Student: What surface of the target does this nanobody cover?

Tutor: A mostly helical face of a DUF6673 domain-containing protein from Oscillospiraceae, with both nonpolar and charged side chains. Every structure here, and every gain, loss or tie, is a computed estimate rather than a measurement.

Student: The target is MSLYKFGNFEIEFDPTDVAFVEKYEFAVTKYQERITTVSKEGKASEVMMRICDIFYDVFDSLFGKGTSKKMFGKTNSVDLCAKALKQLANGMNDYSKTLELLPKGTVGSSAKGKK

The starting nanobody is QVQLVESGGGLVQAGGSLRLSCAASGRAFRLVVMGWFRQAPGKEREIVGAIFSLSGSTYYADSVRGRVTISRDYAQNTVYLQMNSLKPEDTAVYYCAARSNFNSMFLNELEAYDYWGQGTQVTVSS

Backbone model:
């Protein structure tokens, strides 16, 4: 179990839980799709708000509806959203460390094999 | 630690299909993301799509969405890029890449990919 903290917001998550990691991976793909296709029409403030909404949806999809409101309140800051997501991504690296605990073995085409 | 080898490139007429393969060897079970990138002459390298190892979740760039599919054969440690309805603007060197970490949420960030293949040429004629 890991603890995610952002300002006064805290929530436990398990970066070694298969169900959570799958949800996170899906959220990343949706984030990438939305961020690269976000409309740049209109005022800069409208574009920035659309970008914030994309971030809000990431946190709400991972931790439940209302999470982004608890994290950000009434503040709509692209910089704060990006920092919050980067912090979560760093916590997900515990998943990568867990993969290092798995027995080393050949999966398909390990050309150098027996190391 | 991980070696990536692309294959399946070649010449194809517009409207045709081509399947690229990327064989991963070494400690490939530690990979979190595998992706396909391409670079046309005189242009910057760009993402085509990516697949997450655990969930199999995929992302596709807008320029190819609906025309490509990324799949993975876990037993062979191979990732495929199926390309359909090919256009002359798809002509590029295609690269397989992989990441062993979650350090970036941006699937198109080249610096986040630890391993790269040498590339395979795809040429789409009119």
């Amino acid at each position: 179990m890991s603890l995610y903290k952002f300002g006064n917001f805290e929530i436990e998550f398990d970066p070694t839980d298969v169900a959570f990691v799958e949800k996170y991976e899906f959220a990343v793909t949706k984030y990438q799709e939305r961020i690269t296709t976000v409309s740049k029409e209109g005022k800069a403030s409208e574009v920035m708000m659309r970008i914030c909404d994309i971030f809000y949806d990431v946190f709400d999809s991972l931790f439940g509806k209302g999470t982004s409101k608890k994290m950000f309140g009434k503040t709509n800051s692209v910089d704060l959203c990006a920092k919050a997501l980067k912090q979560l991504a760093n916590g997900m690296n515990d998943y990568s460390k867990t993969l290092e605990l798995l027995p080393k073995g050949t999966v398909g085409s390990s050309a150098k094999g027996k190391k | 630690q991980v070696q990536l080898v692309e294959s399946g490139g070649g010449l194809v007429q517009a409207g045709g299909s081509l399947r690229l393969s990327c064989a991963a060897s070494g400690r490939a079970f530690r990979l979190v993301v595998m992706g396909w990138f391409r670079q046309a002459p005189g242009k910057e390298r760009e993402i085509v799509g990516a697949i997450f190892s655990l969930s199999g979740s995929t992302y596709y760039a807008d320029s190819v969405r609906g025309r490509v599919t990324i799949s993975r054969d876990y037993a062979q440690n191979t990732v495929y890029l199926q390309m359909n309805s090919l256009k002359p603007e798809d002509t590029a060197v295609y690269y397989c890449a992989a990441r062993s970490n979650f350090n970036s949420m941006f699937l198109n960030e080249l610096e986040a990919y630890d391993y790269w293949g040498q590339g395979t040429q795809v040429t789409v004629s009119s």

I number each chain sequentially, without an antibody scheme, and call the best design so far the parent. Mutations are always in the binder.

In CDR3, F102 rests against the target's Y24, M92 and Y95. Is F102->Y an upgrade for binding?

Tutor: Yes, a predicted upgrade, so it becomes the parent. Tyrosine keeps those contacts and adds packing and a hydrogen bond with the target's E25. Its hydroxyl probably suits a nonpolar patch with an acidic rim.

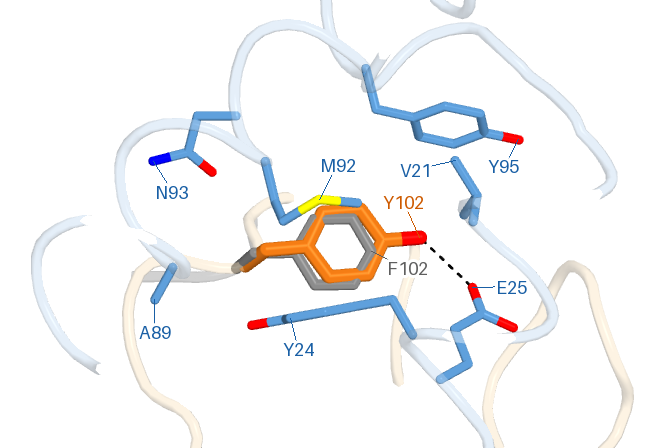
F102->Y near the target's Y24, E25, M92 and Y95, with the old side chain gray, the new one orange and target residues blue. Throughout, dashed lines are the polar contacts of just the one model drawn; a bond that most other predictions lack is treated as absent in the text.

Student: S55 in CDR2 touches the target's E22 and hydrogen-bonds to E25. Would S55->N help or hurt?

Tutor: Hurt, badly, in the prediction. Asparagine reaches the backbone of the target's E22 but loses the side-chain bond to E25, which a short hydroxyl seems better placed to make.

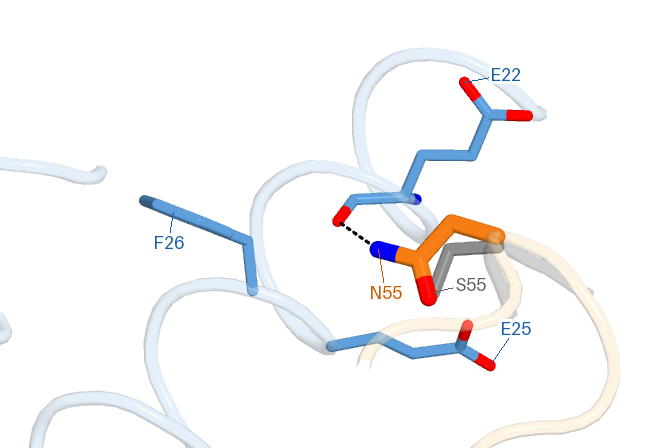
S55->N beside the target's E22, E25 and F26.

Student: F52 in CDR2 lies across the target's E25, V28 and T29. Does F52->H improve binding, or is it a liability?

Tutor: It's a major predicted liability. Histidine hydrogen-bonds to the target's T29, but the pose shifts and the binder's L107 leaves the target's V28. A smaller, polar ring likely covers this spot poorly.

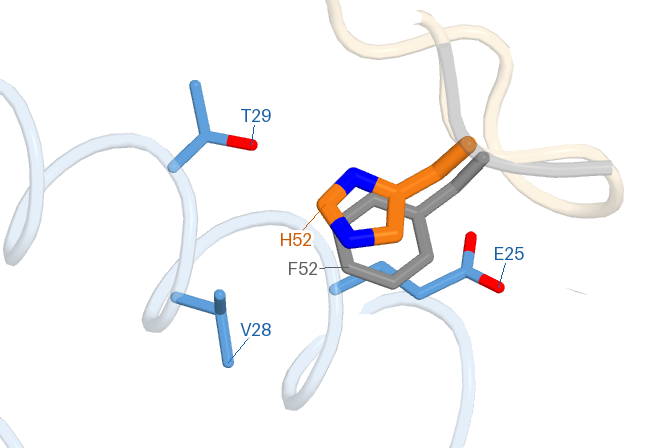
F52->H with the target's E25, V28 and T29.

Student: S57 in CDR2 only grazes the target's E25, F26 and T29. Say what S57->I does to the interaction.

Tutor: It loosens the modelled interaction. Isoleucine settles against the target's F26 and T29, but the binder's S55 stops packing against E25, so the bulk may disturb its neighbor.

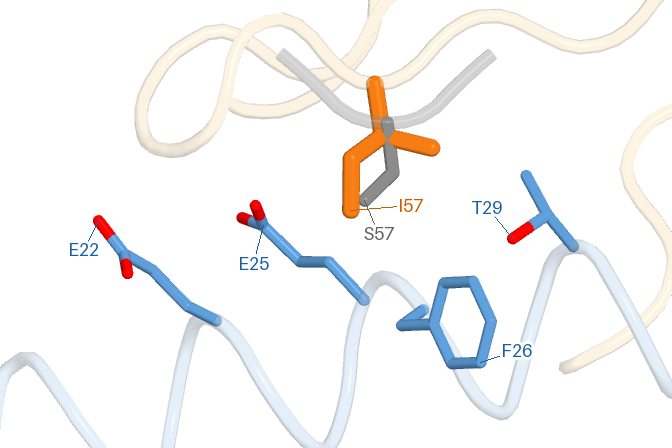
S57->I near the target's E25, F26 and T29.

Student: L107 in CDR3 contacts the target's V28 and Q32. Rank L107->W against the parent: which binds more strongly?

Tutor: The parent, by a wide computed margin. Tryptophan holds the target's Q32 but loses V28. The binder shifts, gaining contacts elsewhere while its F52 and S55 lose packing. The ring is probably too big.

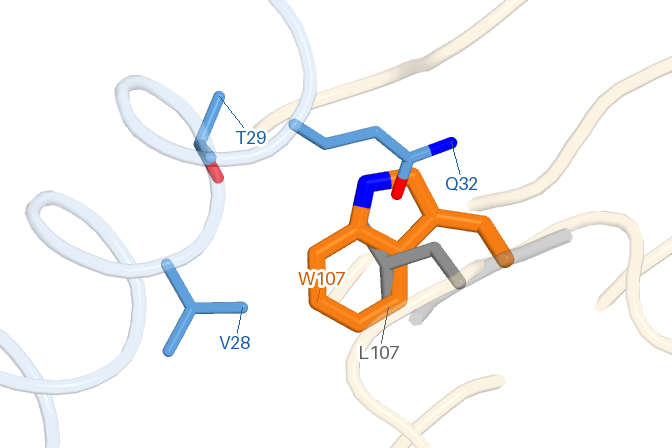
L107->W with the target's V28, T29 and Q32.

Student: V32 in CDR1 touches the target's Y95, and Y102 bonds to the target's E25. Is V32->I + Y102->W an upgrade?

Tutor: No, it's a predicted downgrade. Isoleucine keeps the Y95 contact, while tryptophan packs broadly but lacks the E25 hydrogen bond. That loss may explain it, though the mutations aren't separated.

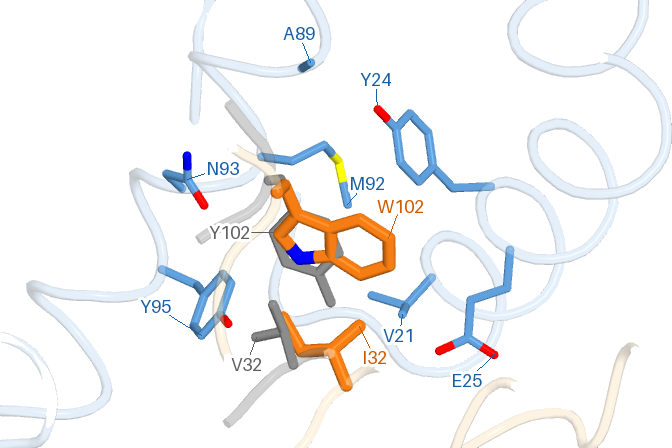
V32->I + Y102->W near the target's Y24, E25, M92 and Y95.

Student: T58 in CDR2 brushes the target's T29 and E33. Would T58->S help or hurt?

Tutor: Neither, really, by the prediction. Serine stays just as peripheral, so the missing methyl probably contributes little.

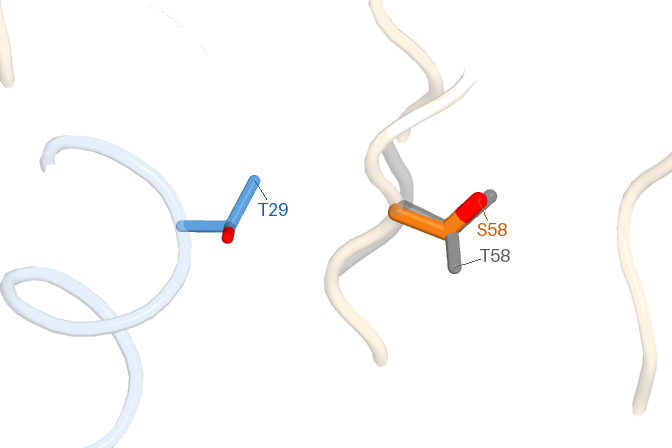
T58->S near the target's T29.

Student: M105 in CDR3 sits among the target's V28, Y31 and L85. Is M105->F an improvement or a liability?

Tutor: It improves predicted binding and is carried forward. Phenylalanine keeps those partners and also reaches the target's Y24, A27 and V58. The rigid ring seems to fill this hydrophobic pocket more completely.

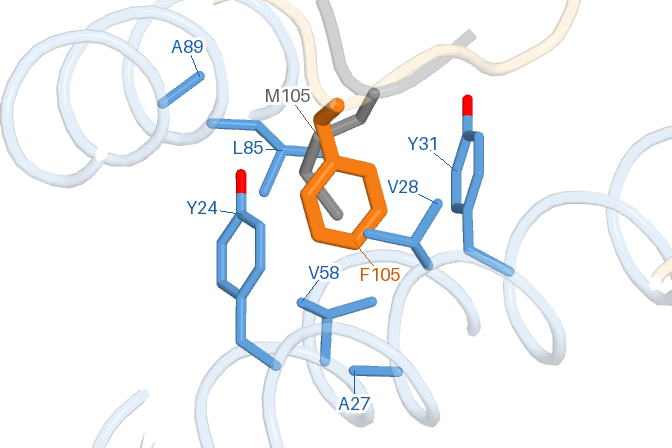
M105->F among the target's Y24, A27, V28, Y31, V58 and L85.

Student: Back to F52, over the target's E25, V28 and T29. What does F52->P do?

Tutor: It weakens the computed interaction. Proline misses the target's V28, and the binder's S55 loses packing, although its L54 and S57 gain hydrogen bonds. As with histidine, a large nonpolar ring seems hard to replace.

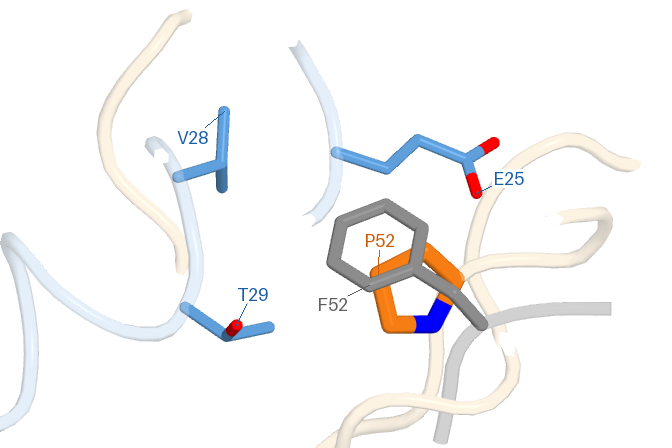
F52->P with the target's E25, V28 and T29.

Student: R30 in CDR1 skims the target's E100, and F105 fills the pocket. How does R30->Y + F105->Y rank against the parent?

Tutor: The parent is predicted to bind more strongly. Y30 leans on the target's E100. Y105 hydrogen-bonds to the backbone of the target's A82 but abandons Y24, A27, V28 and V58. Its hydroxyl may be unwelcome in the pocket, though either mutation could be responsible.

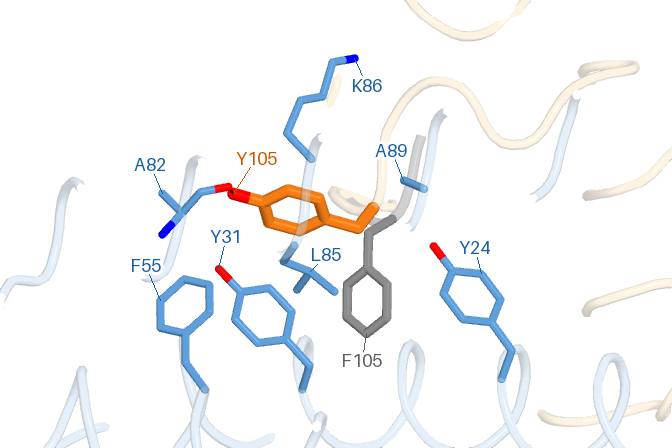
F105->Y amid the target's Y24, Y31, F55, A82, L85 and K86.

Student: L54 in CDR2 meets the target's V21 and E22. Is L54->I an upgrade?

Tutor: No, the prediction is a sideways move. Isoleucine keeps the target's V21 and trades E22 for E25, apparently an even exchange.

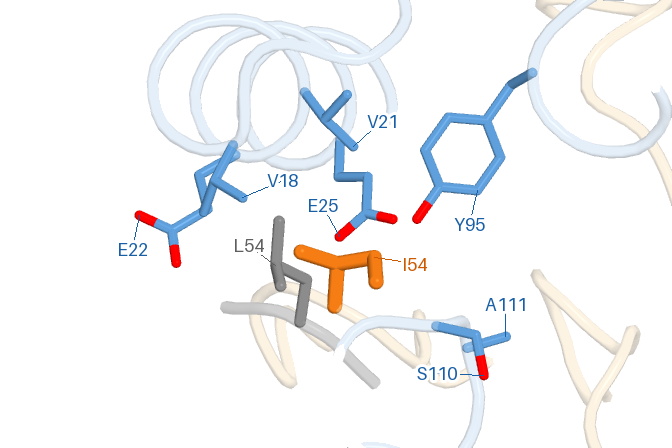
L54->I near the target's V21, E22 and E25.

Student: Y102 now contacts the target's V21, Y24, E25, M92 and Y95. Would Y102->K help or hurt?

Tutor: It's expected to hurt severely. Lysine gives up all of that and only grazes the target's N93. A flexible, charged chain is presumably a poor substitute for a ring here, even with a glutamate nearby.

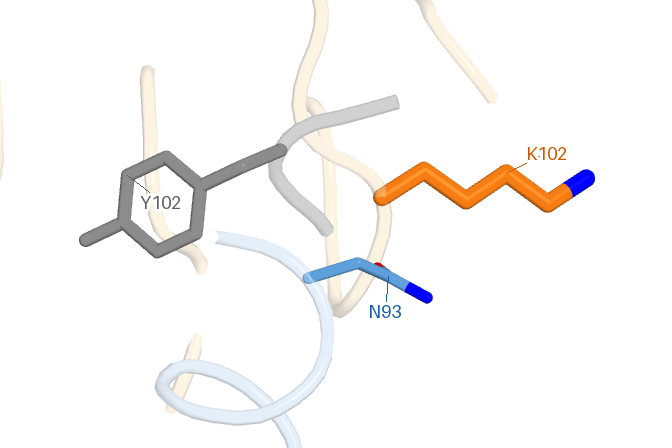
Y102->K and the target's N93, with the old binder laid onto the new pose.

Student: T58 still sits lightly by the target's T29 and E33. Is T58->N beneficial or a liability?

Tutor: Neither; it's modelled as neutral. Asparagine hardly engages them either, which suggests small polar residues are interchangeable here.

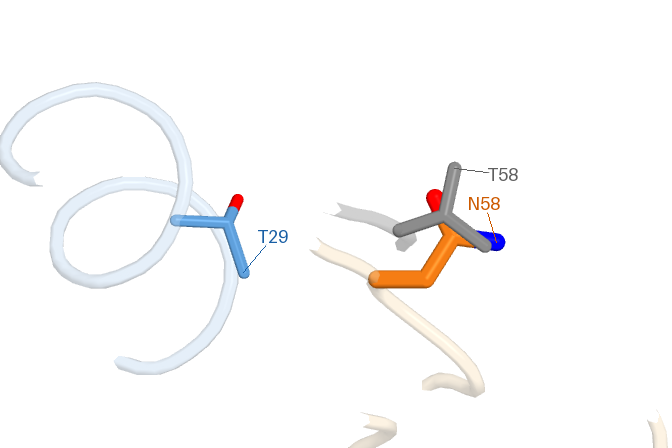
T58->N near the target's T29.

Student: N101 in CDR3 makes only glancing contact with the target's N93 and S96. Say what N101->Y does.

Tutor: Nothing notable; the predicted interaction holds. Tyrosine lies along the target's S96, K97 and E100 and hydrogen-bonds to E100. The contacts don't explain why that brings no gain.

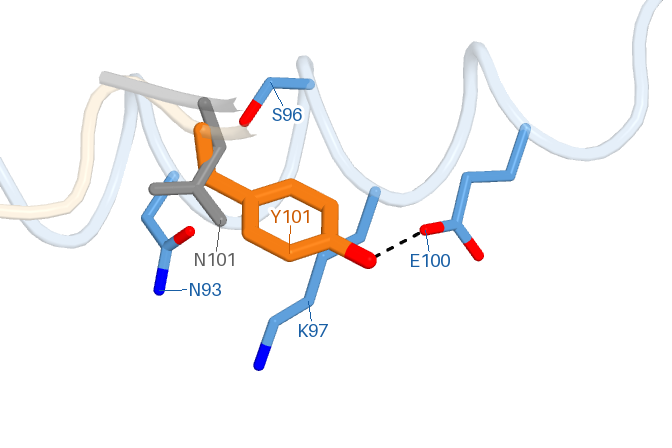
N101->Y with the target's N93, S96, K97 and E100.

Student: N108 in CDR3 now just brushes the target's Q32. Which binds more strongly, N108->D or the parent?

Tutor: Neither; the predictions look equivalent. Aspartate hydrogen-bonds to the target's Q32, but such a bond may be worth little when water can satisfy both partners.

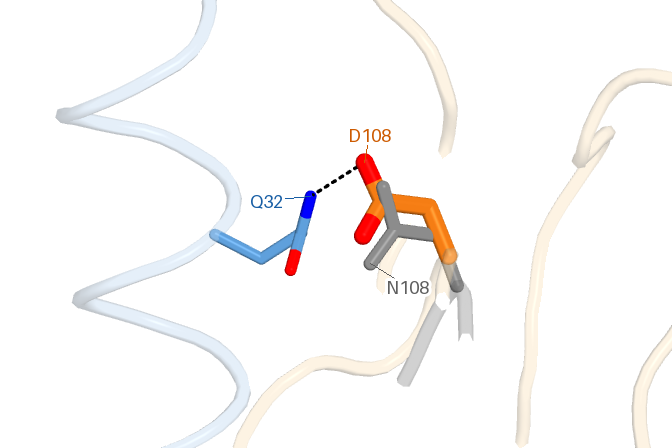
N108->D beside the target's Q32.

Student: In this parent, CDR1's F29 has no stable target contact, and L54 touches the target's V21 and E22. Is F29->L + L54->K an upgrade?

Tutor: No, it's computed to be level. L29 stays unengaged, and K54 keeps only the target's V21, forming no salt bridge with the nearby glutamates. Position 54 seems tolerant.

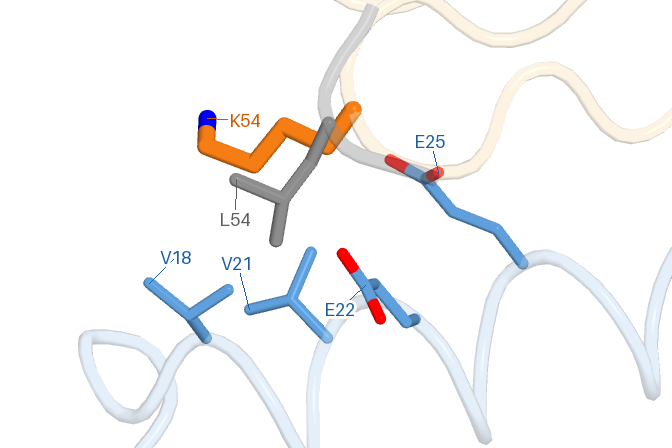
L54->K near the target's V18, V21, E22 and E25.

Student: Neither L31 in CDR1 nor L110 in CDR3 touches the target consistently. Would L31->A + L110->Q help or hurt?

Tutor: The mutant is predicted to do neither. The replacements make no lasting contact, so these positions likely contribute little directly.

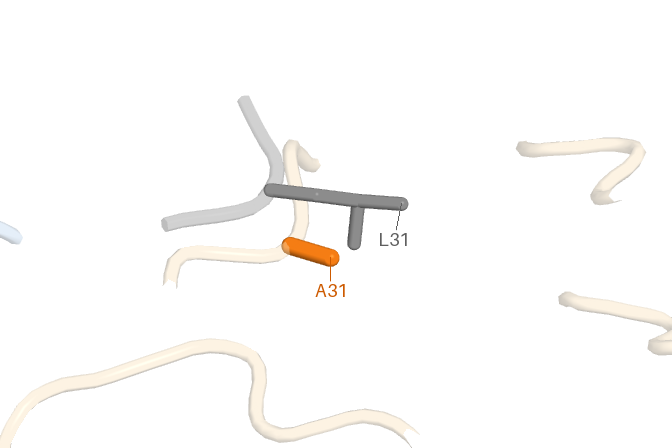
L31->A, with no target residue close enough to be drawn.

Student: In CDR1, V32 now grazes the target's E25, and V33 has no regular contact. Does V32->I + V33->L improve binding, or is it a liability?

Tutor: It improves predicted binding, and both mutations are kept. I32 only skims the target's E25 and Y95, and L33 stays out of contact, so the interface offers little explanation. They may support the binding loops from within, but neither can be credited alone.

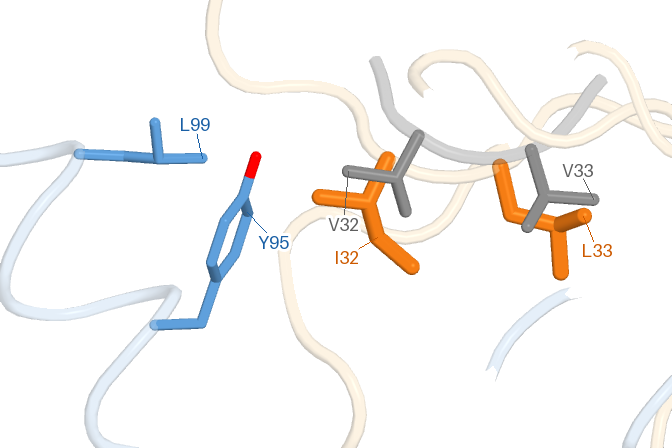
V32->I + V33->L near the target's Y95 and L99.

Student: Which design is best overall?

Tutor: The one with V32->I + V33->L + F102->Y + M105->F. It is predicted to bind far better than the start, with a confidently modelled interface.

Its sequence is QVQLVESGGGLVQAGGSLRLSCAASGRAFRLILMGWFRQAPGKEREIVGAIFSLSGSTYYADSVRGRVTISRDYAQNTVYLQMNSLKPEDTAVYYCAARSNYNSFFLNELEAYDYWGQGTQVTVSS

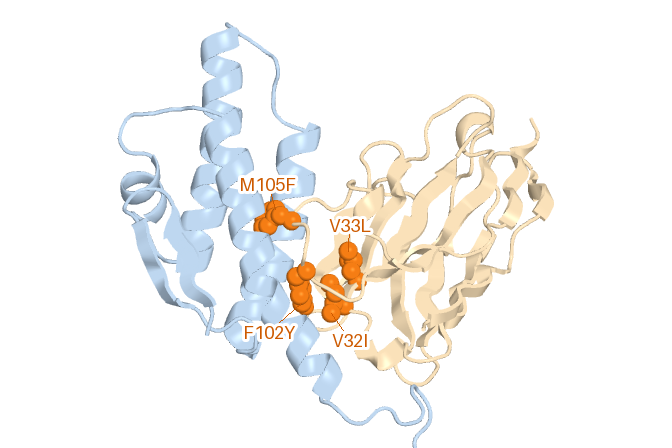
The final complex, with the target pale blue, the binder pale orange and side chains that differ from the start as orange spheres.

Student: So what does this target want from a binder?

Tutor: The predictions favor well-fitted nonpolar side chains with precisely placed hydroxyls. In CDR3, that means phenylalanine at 105 in the pocket lined by the target's Y24, V28, Y31 and L85, tyrosine at 102 against M92 and Y95 with a bond to E25, and leucine at 107 over V28. In CDR2, it means phenylalanine at 52 across the target's V28 and T29, and serine at 55 bonding to E25. Isoleucine at 32 and leucine at 33 are favored as a pair.

The binder's R30 and R65 form modelled salt bridges with the target's E100 and E33, though their worth isn't isolated. Binder positions 54, 58, 101 and 108 tolerate the changes tried without gaining.

The predictions argue against lysine at 102, histidine or proline at 52, and extra bulk at 55, 57 or 107, and less certainly against tryptophan at 102 or tyrosine at 105. A new hydrogen bond seems a poor trade whenever it costs the central packing.